# Nanobody replacements against a YchJ-like protein

The target is a YchJ-like middle NTF2-like domain-containing protein from Desulfovibrio.

Target sequence: MTMPDTERIESTPELENTAACPCGSGKSYEECCAPYHEEKCWPQDTLTMLRTRYCAYAVGAWDYLEKTAWQSEDEEPVTAEMLKERSEGIDWLGLSILQSGRDEEEGCDYVDYMAAYVVDGVAREIGEHAYFKTVEDKLYYTGGVPLVREPVRREAPKVGRNDPCPCGSGKKYKKCCGKNA

Starting nanobody, numbered sequentially: QVQLQESGGGLVQAGESLRLSCAASGGTSSIKYMGWFRQAPGKEREFVASISVSDGSTYAMDFVKGRFTISRDNSKNTLYLQMNSLKPEDTAVYYCAAIRRGRSRGSGGQLVYWGQGTQVTVSS

Predicted starting complex, target first:
């Protein structure tokens, strides 16, 4: 596969050869998610929004996460400081985007994804049917509901309804990835 | 500084097995996790499985659970992916990855390094 014409800057060969974006695009962080985290551009589609937000959790771009989330009046506001604090001790392993589209009943766009992470030495997986909407010509993440997967015959520990959401949204599990049970 | 080289890909029939290898070299002492990703034609790159360098615990995504096993030979800095019961849907370029703690990046707690990829083709 021939890569796009864009290449890394040649001033740091080790980083150029191996520093890839955590979102899994195959591009370097500097060429992929960094411009969004540095507010040089704004995501124009849901897949880009999802990938840049996942990457923000991995690299610690907390202000970006705050700015790209729509803050509902009937929910507690989520700040960069809260996201940073609630993300302590979480190592992200990877992202898998399953599908995306338009949710006609909700009147908004969605992305279904799975992400794997480690917390307290235990690997876990979270899935979300994430919603997005455009407000004043800017796209925002507006929350989501959990994706329900087939039960594993040997069950892993489950997240309680009132536990902090493992995705790092800053919401309780029942209000985020556990909302639509 | 971390360099990753995959090998072991190839053409196999559905139901057969392959074992992928990834040799790691360079500044490997700060790697926290190693893992495998894959990218099928026309699809996004997706996470497959990982192993913790510190304690050897593993994780595999549900879509390969029970069929793929990740392992690591610490003495050789070599990562393996044993792929059993292969299906045509497993056809993809498989990438080795290493996740390490960031040192001098202002925004990051993690850095990711990729190999060049190795092709796996499963015919029916």
């Amino acid at each position: 596969m021939t890569m796009p014409d864009t290449e890394r800057i040649e001033s740091t060969p080790e980083l150029e050869n191996t520093a890839a974006c955590p979102c899994g695009s195959g591009k370097s962080y500097e060429e992929c998610c960094a411009p969004y985290h540095e507010e040089k551009c704004w995501p124009q589609d849901t897949l880009t929004m999802l990938r840049t937000r996942y990457c923000a959790y991995a690299v610690g771009a907390w202000d970006y996460l705050e700015k790209t989330a729509w803050q509902s009046e009937d929910e507690e506001p989520v700040t960069a400081e809260m996201l940073k604090e609630r993300s302590e001790g979480i190592d992200w392993l990877g992202l898998s985007i399953l599908q995306s589209g338009r949710d006609e009943e909700e009147g908004c766009d969605y992305v279904d994804y799975m992400a794997a992470y480690v917390v307290d030495g235990v690997a876990r997986e979270i899935g979300e049917h994430a919603y997005f909407k455009t407000v004043e010509d800017k796209l925002y993440y507006t929350g989501g509901v959990p994706l329900v997967r087939e039960p594993v015959r040997r069950e892993a520990p489950k997240v309680g309804r009132n536990d902090p959401c493992p995705c790092g949204s800053g919401k309780k599990y029942k209000k985020c990835c556990g909302k639509n049970a | 500084q971390v360099q990753l080289q995959e090998s072991g890909g190839g053409l196999v029939q559905a139901g057969e097995s392959l074992r992928l290898s990834c040799a790691a070299s360079g500044g490997t002492s700060s790697i926290k996790y190693m893992g495998w990703f894959r990218q099928a034609p026309g699809k996004e790159r997706e996470f497959v499985a990982s192993i913790s360098v510190s304690d050897g615990s593993t994780y595999a995504m549900d879509f390969v659970k029970g069929r793929f096993t990740i392992s690591r030979d610490n003495s050789k800095n070599t990562l393996y992916l044993q792929m059993n019961s292969l299906k045509p849907e497993d056809t993809a370029v498989y990438y080795c990855a290493a996740i390490r703690r960031g040192r001098s990046r202002g925004s990051g707690g993690q850095l990711v390094y990729w190999g060049q990829g190795t092709q796996v083709t499963v015919s029916s």

All structures and binding outcomes here are computed predictions, not measurements.

## 1. Position 33

The binder's tyrosine 33, which hydrogen-bonds to target Asp91 and rests against Leu93 and Val118, changes to alanine. In the model, this appears to impair binding severely. No reliable pose emerges, probably because a methyl group replaces neither ring nor hydroxyl. The starting nanobody remains the working design.

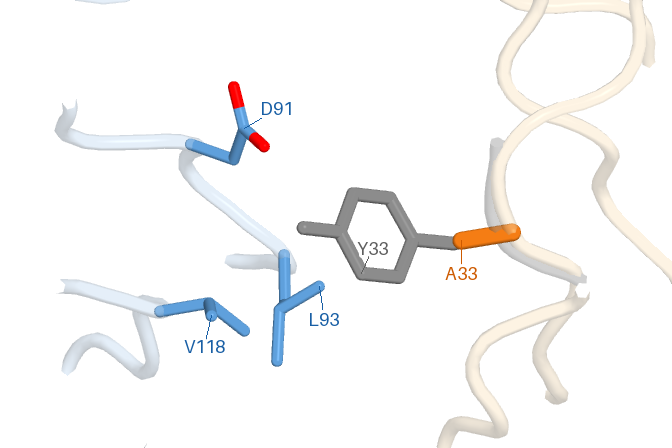
Tyrosine 33 (gray) to alanine (orange), overlaid on the earlier pose, with target Asp91, Leu93 and Val118 (blue). Dashes in these pictures mark polar contacts in a single prediction; the text goes by what most predictions agree on, which may be fewer bonds.

## 2. Positions 100, 108 and 111

This variant changes arginine 100 to tyrosine, glycine 108 to arginine and leucine 111 to tyrosine, all in CDR3. Only the glycine has a steady contact, a backbone hydrogen bond to target Val59. The trio is predicted to improve binding greatly and joins the working design.

Tyr111 nestles against target Ala19, Tyr29 and Val59, while Tyr100 and Arg108 only graze the surface. Added aromatic packing may help, though no replacement is isolated here.

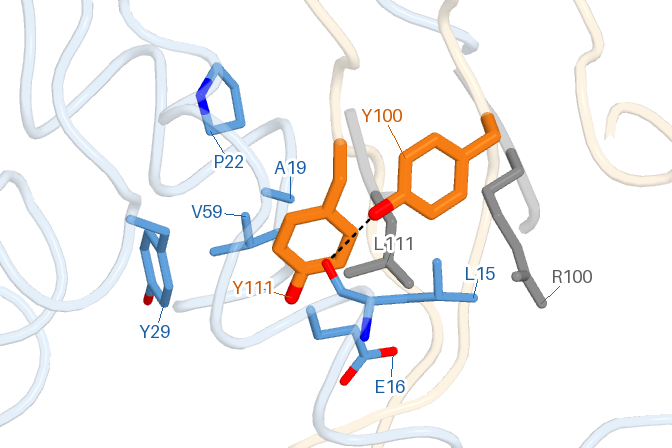
Leucine 111 and arginine 100 to tyrosine, with target Leu15, Ala19, Tyr29 and Val59.

## 3. Positions 102 and 107

In CDR3, glycine 102, with no steady contact, goes to arginine, and serine 107, brushing target Val59, to glutamine. The pair strengthens predicted binding and is kept.

Arg102 hydrogen-bonds to the backbone of target Leu15 and Glu16, and Gln107 lightly reaches target Val59, Gly60, Trp62 and Lys84. Either longer side chain could be responsible.

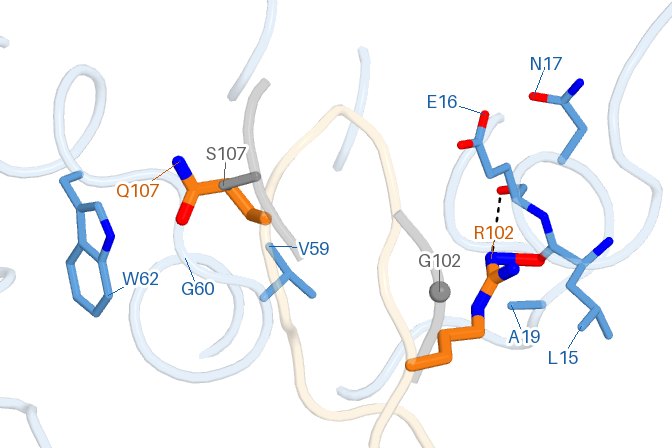
Glycine 102 to arginine and serine 107 to glutamine, with target Leu15, Glu16, Val59 and Trp62.

## 4. Positions 59 and 99

The replacements are tyrosine 59 to glutamate (CDR2) and isoleucine 99 to glutamine (CDR3). Both originals touch target Leu93; the tyrosine also covers target Ala116 and Ala123 and hydrogen-bonds to Glu125. Modeled together, they appear to damage binding badly.

No dependable pose remains. Polar groups likely suit this hydrophobic patch poorly, and target Glu125 may repel the glutamate.

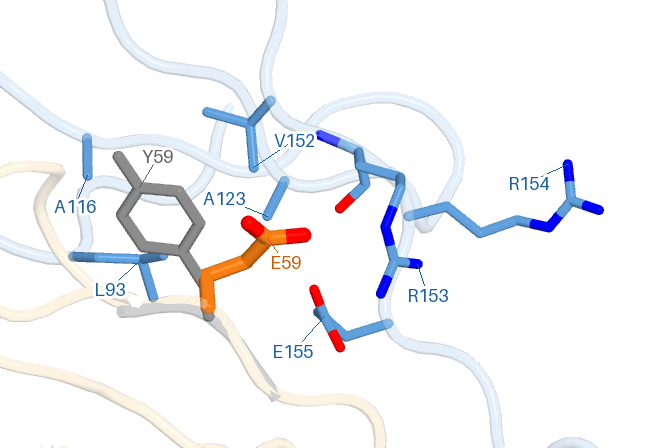
Tyrosine 59 to glutamate, overlaid on the earlier pose, with target Leu93, Ala116 and Ala123.

## 5. Position 107

Glutamine 107, skimming target Val59, Gly60, Trp62 and Lys84, returns to serine. This is expected to impair binding sharply.

Serine reaches only target Val59, and binder Trp114 loses a hydrogen bond to target Cys21. Glutamine may help seat the loop, although its light contacts hardly explain so large an effect.

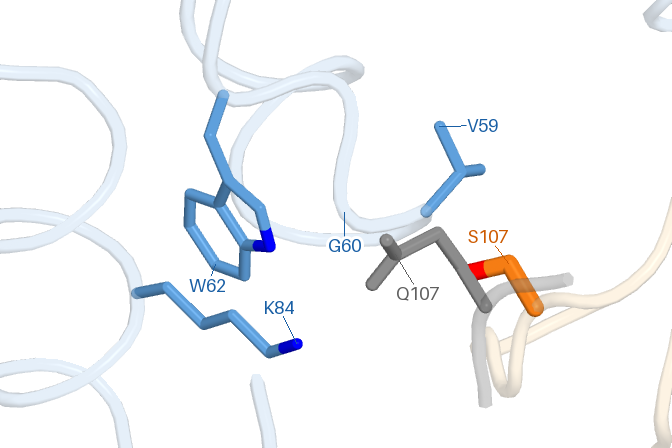
Glutamine 107 to serine, with target Val59, Gly60, Trp62 and Lys84.

## 6. Position 100

Tyrosine 100, in faint contact with target Ala19, changes to leucine. Predicted binding weakens greatly.

Leucine finds no lasting partner, and the pose shifts, with binder Gln110 no longer packed against target Ala58, nor binder Val112 against target Pro22. The ring may matter mainly for supporting CDR3's shape.

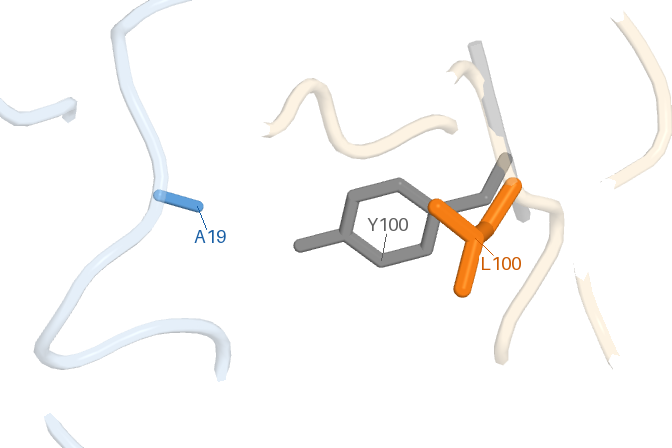
Tyrosine 100 to leucine, with target Ala19.

## 7. Positions 102, 104 and 110

Arginine 102, serine 104 and glutamine 110 all change to glutamate. The first two touch the target loop around Glu16, while the glutamine packs against and hydrogen-bonds to target Ala58 and Trp92. The modeled variant appears to bind far more weakly.

It cannot be placed with confidence. Added negative charge near an acidic target loop is one plausible cause, and losing the glutamine's amide is another.

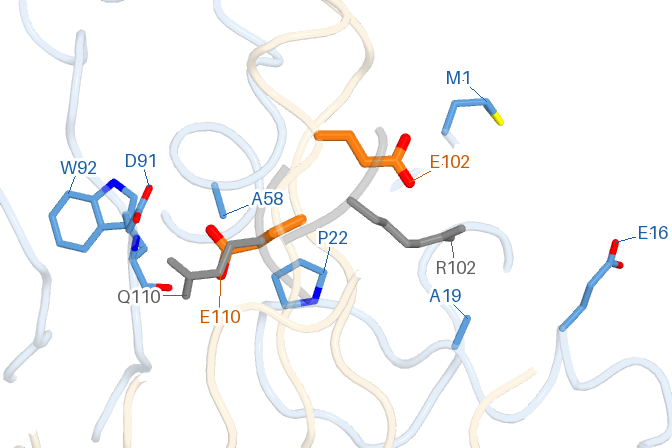
Glutamine 110 and arginine 102 to glutamate, with target Glu16, Ala58 and Trp92.

## 8. Position 99

Isoleucine 99, lying against target Leu93, changes to phenylalanine. This is predicted to impair binding heavily.

The complex has no convincing arrangement, which suggests that hydrophobicity alone is insufficient: a rigid ring may not fit where the branched isoleucine does.

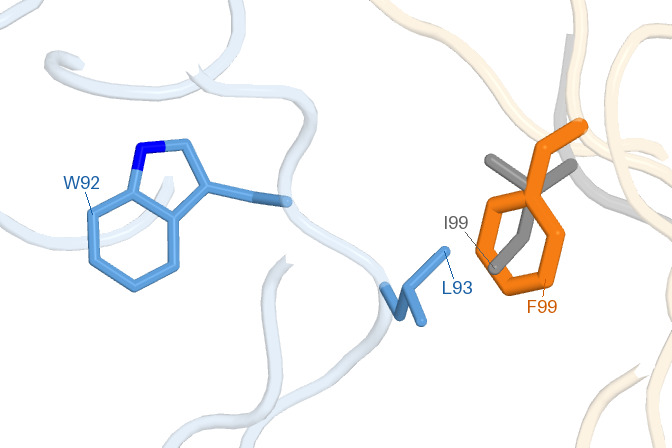
Isoleucine 99 to phenylalanine, with target Trp92 and Leu93.

## 9. Positions 58 and 111

This variant changes threonine 58 to tyrosine (CDR2) and tyrosine 111 to phenylalanine. The threonine has no steady contact; Tyr111 meets target Pro22, Tyr29 and Val59. The pair weakens computed binding.

Phe111 keeps those partners and adds target Ala19, while Tyr58 stays unengaged. The contacts don't explain the loss, and either replacement could cause it.

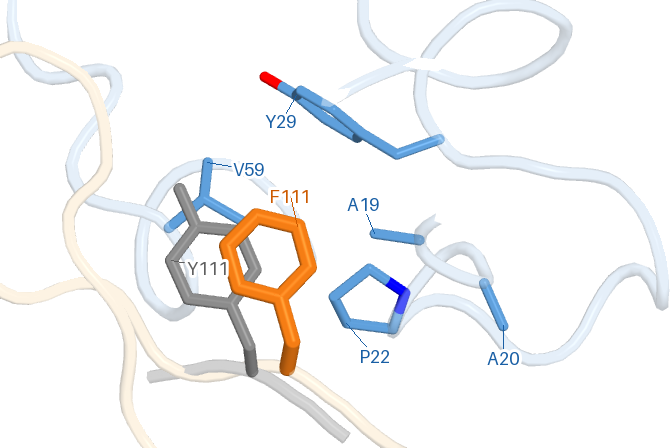
Tyrosine 111 to phenylalanine, with target Ala19, Pro22, Tyr29 and Val59.

## 10. Position 59

Tyrosine 59, spanning target Leu93, Ala116, Ala123 and Glu125, changes to lysine. As modeled, this appears to impair binding greatly.

Lysine reaches the same residues and forms a salt bridge with target Glu125. A flexible charged chain is presumably a poor substitute for a flat ring on this strand surface, even with a complementary charge.

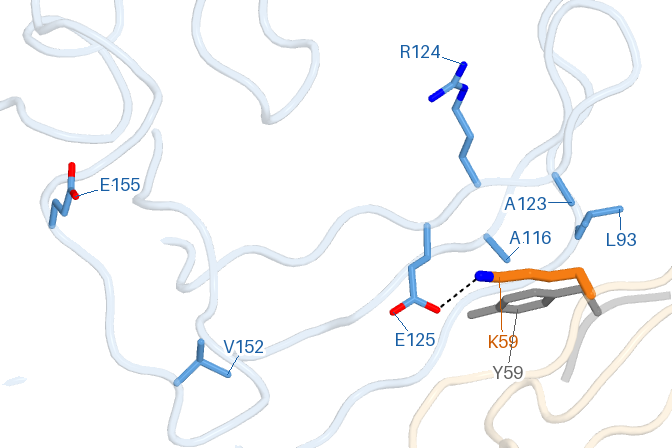
Tyrosine 59 to lysine, with target Leu93, Ala116, Ala123 and Glu125.

## 11. Positions 33, 101 and 111

Here tyrosine 33 goes to tryptophan, arginine 101 to histidine and tyrosine 111 to leucine. The first two engage target Asp91, by hydrogen bond and salt bridge respectively; the third touches target Pro22, Tyr29 and Val59. Binding is expected to fall steeply.

In a shifted pose, Trp33 keeps the hydrogen bond, His101 disengages and Leu111 misses target Val59. Lost charge pairing and reduced packing may both contribute.

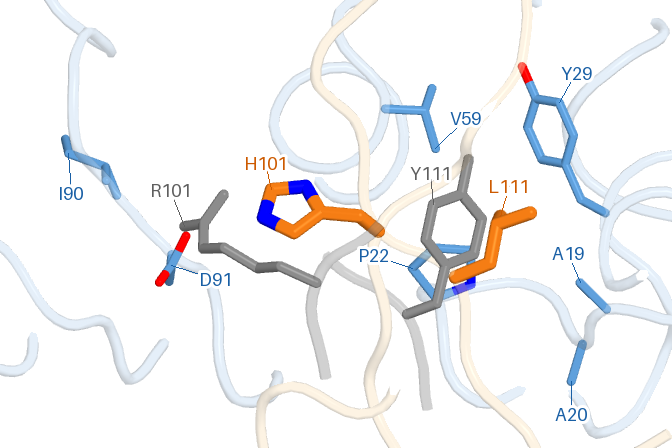
Tyrosine 111 to leucine and arginine 101 to histidine, with target Tyr29, Val59 and Asp91.

## 12. Position 102

Arginine 102, hydrogen-bonded to the backbone of target Leu15 and Glu16, changes to alanine. This strengthens predicted binding and enters the working design.

Ala102 sits against target Leu15, and the pose adjusts so that binder Arg103 engages target Thr12 and Pro13. A small side chain may let the two loops fit together better, outweighing the lost bonds.

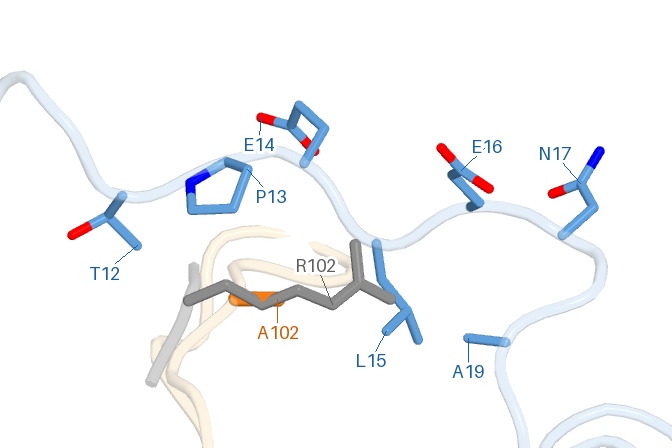
Arginine 102 to alanine, with target Thr12, Pro13, Leu15 and Glu16.

## 13. Positions 103 and 104

Arginine 103 changes to tyrosine and serine 104 to leucine. The arginine runs along target Thr12 to Leu15, forming a salt bridge with Glu14; the serine touches target Leu15. Modeled binding appears essentially unaffected, so neither is kept.

Tyr103 bonds backbone to backbone with target Glu10, and Leu104 meets target Leu15 and Glu16. New contacts seem to offset lost ones.

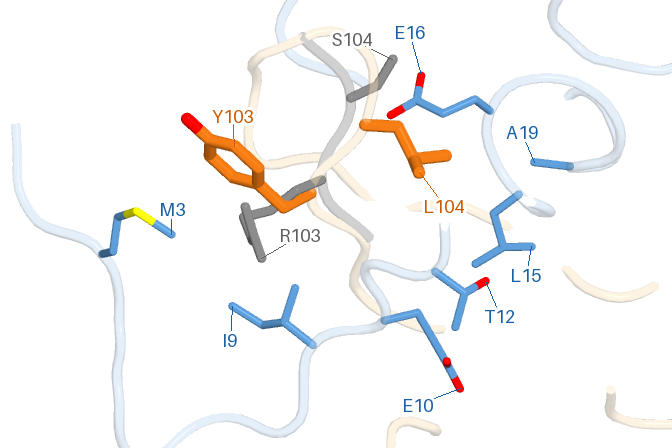
Arginine 103 to tyrosine and serine 104 to leucine, with target Glu10, Leu15 and Glu16.

## 14. Position 108

Arginine 108, now against target Thr12, reverts to glycine. This makes little difference to predicted binding, and the working design stays.

Glycine just brushes target Val59, and binder Arg101 loses its salt bridge to target Asp91. Both that bridge and the Arg108 side chain look dispensable in this setting.

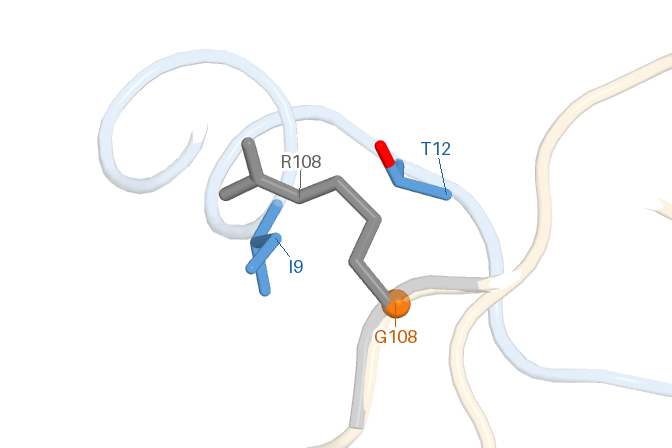
Arginine 108 to glycine, with target Ile9 and Thr12.

## 15. Positions 30, 101 and 102

Serine 30 (CDR1) changes to aspartate, arginine 101 to tyrosine and alanine 102 to asparagine. The originals contact target Pro13, Asp91 and Leu15, respectively. The combination weakens predicted binding.

The pose moves: Tyr101 engages target Asp91 and Trp92, but Asp30 and Asn102 hold nothing steadily. A looser grip on the target's loop may be the cause.

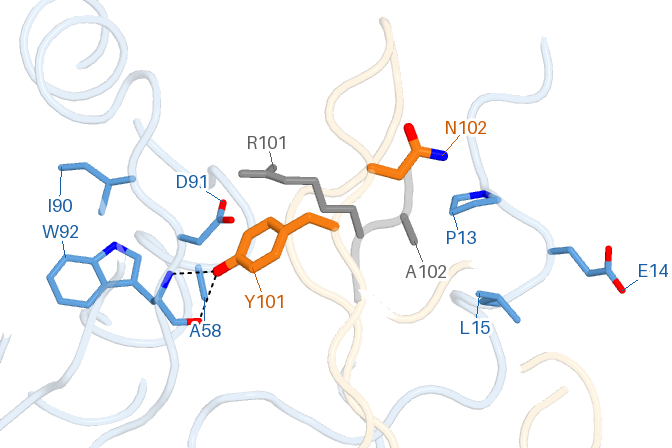
Arginine 101 to tyrosine and alanine 102 to asparagine, with target Leu15, Asp91 and Trp92.

## 16. Positions 29 and 105

Serine 29, unengaged in CDR1, goes to leucine, and arginine 105, salt-bridged to target Glu38, to valine. In the model, binding appears to suffer greatly.

Neither new residue holds a contact, and binder Arg103 slips from target Thr12 and Pro13 as the pose changes. The salt bridge may anchor CDR3, though an effect of the leucine cannot be excluded.

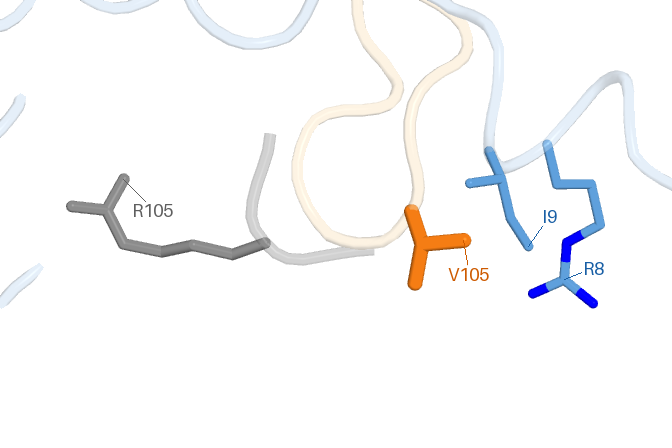
Arginine 105 to valine, with the old binder overlaid on the new pose beside target Arg8 and Ile9.

## What the predictions favor

The best design is variant 12, carrying Tyr100, Ala102, Gln107, Arg108 and Tyr111. It has a confidently modeled interface and is predicted to bind far better than the start.

Its sequence: QVQLQESGGGLVQAGESLRLSCAASGGTSSIKYMGWFRQAPGKEREFVASISVSDGSTYAMDFVKGRFTISRDNSKNTLYLQMNSLKPEDTAVYYCAAIYRARSRGQRGQYVYWGQGTQVTVSS

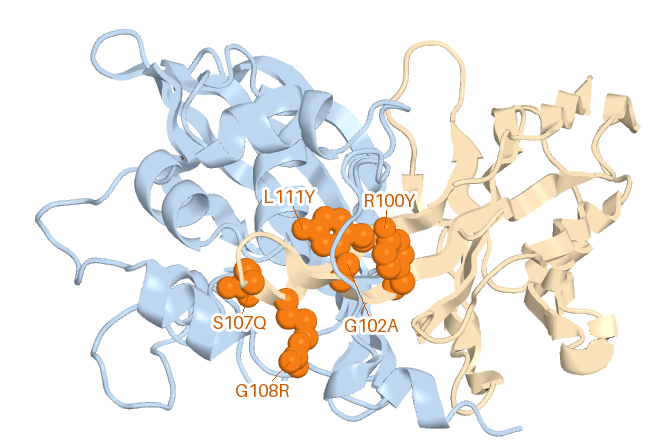
The whole final complex, target pale blue and binder pale orange, with side chains that differ from the start as orange spheres.

Against the target's strands around Leu93, the predictions favor binder Tyr33 and Tyr59, each combining a ring with a hydrogen bond, and the branched Ile99. The binder's framework also contacts these strands, notably through Phe47, but is untested.

In CDR3, they favor tyrosine at 100, small alanine at 102 and glutamine at 107. Gln110, Tyr111 and Arg105 also look worth keeping, on evidence from combined replacements only. Position 108 and the 103–104 pair appear more tolerant.

They disfavor removing the ring at binder position 33 or 100, placing a charge at 59, putting phenylalanine at 99, or loading CDR3 with glutamates.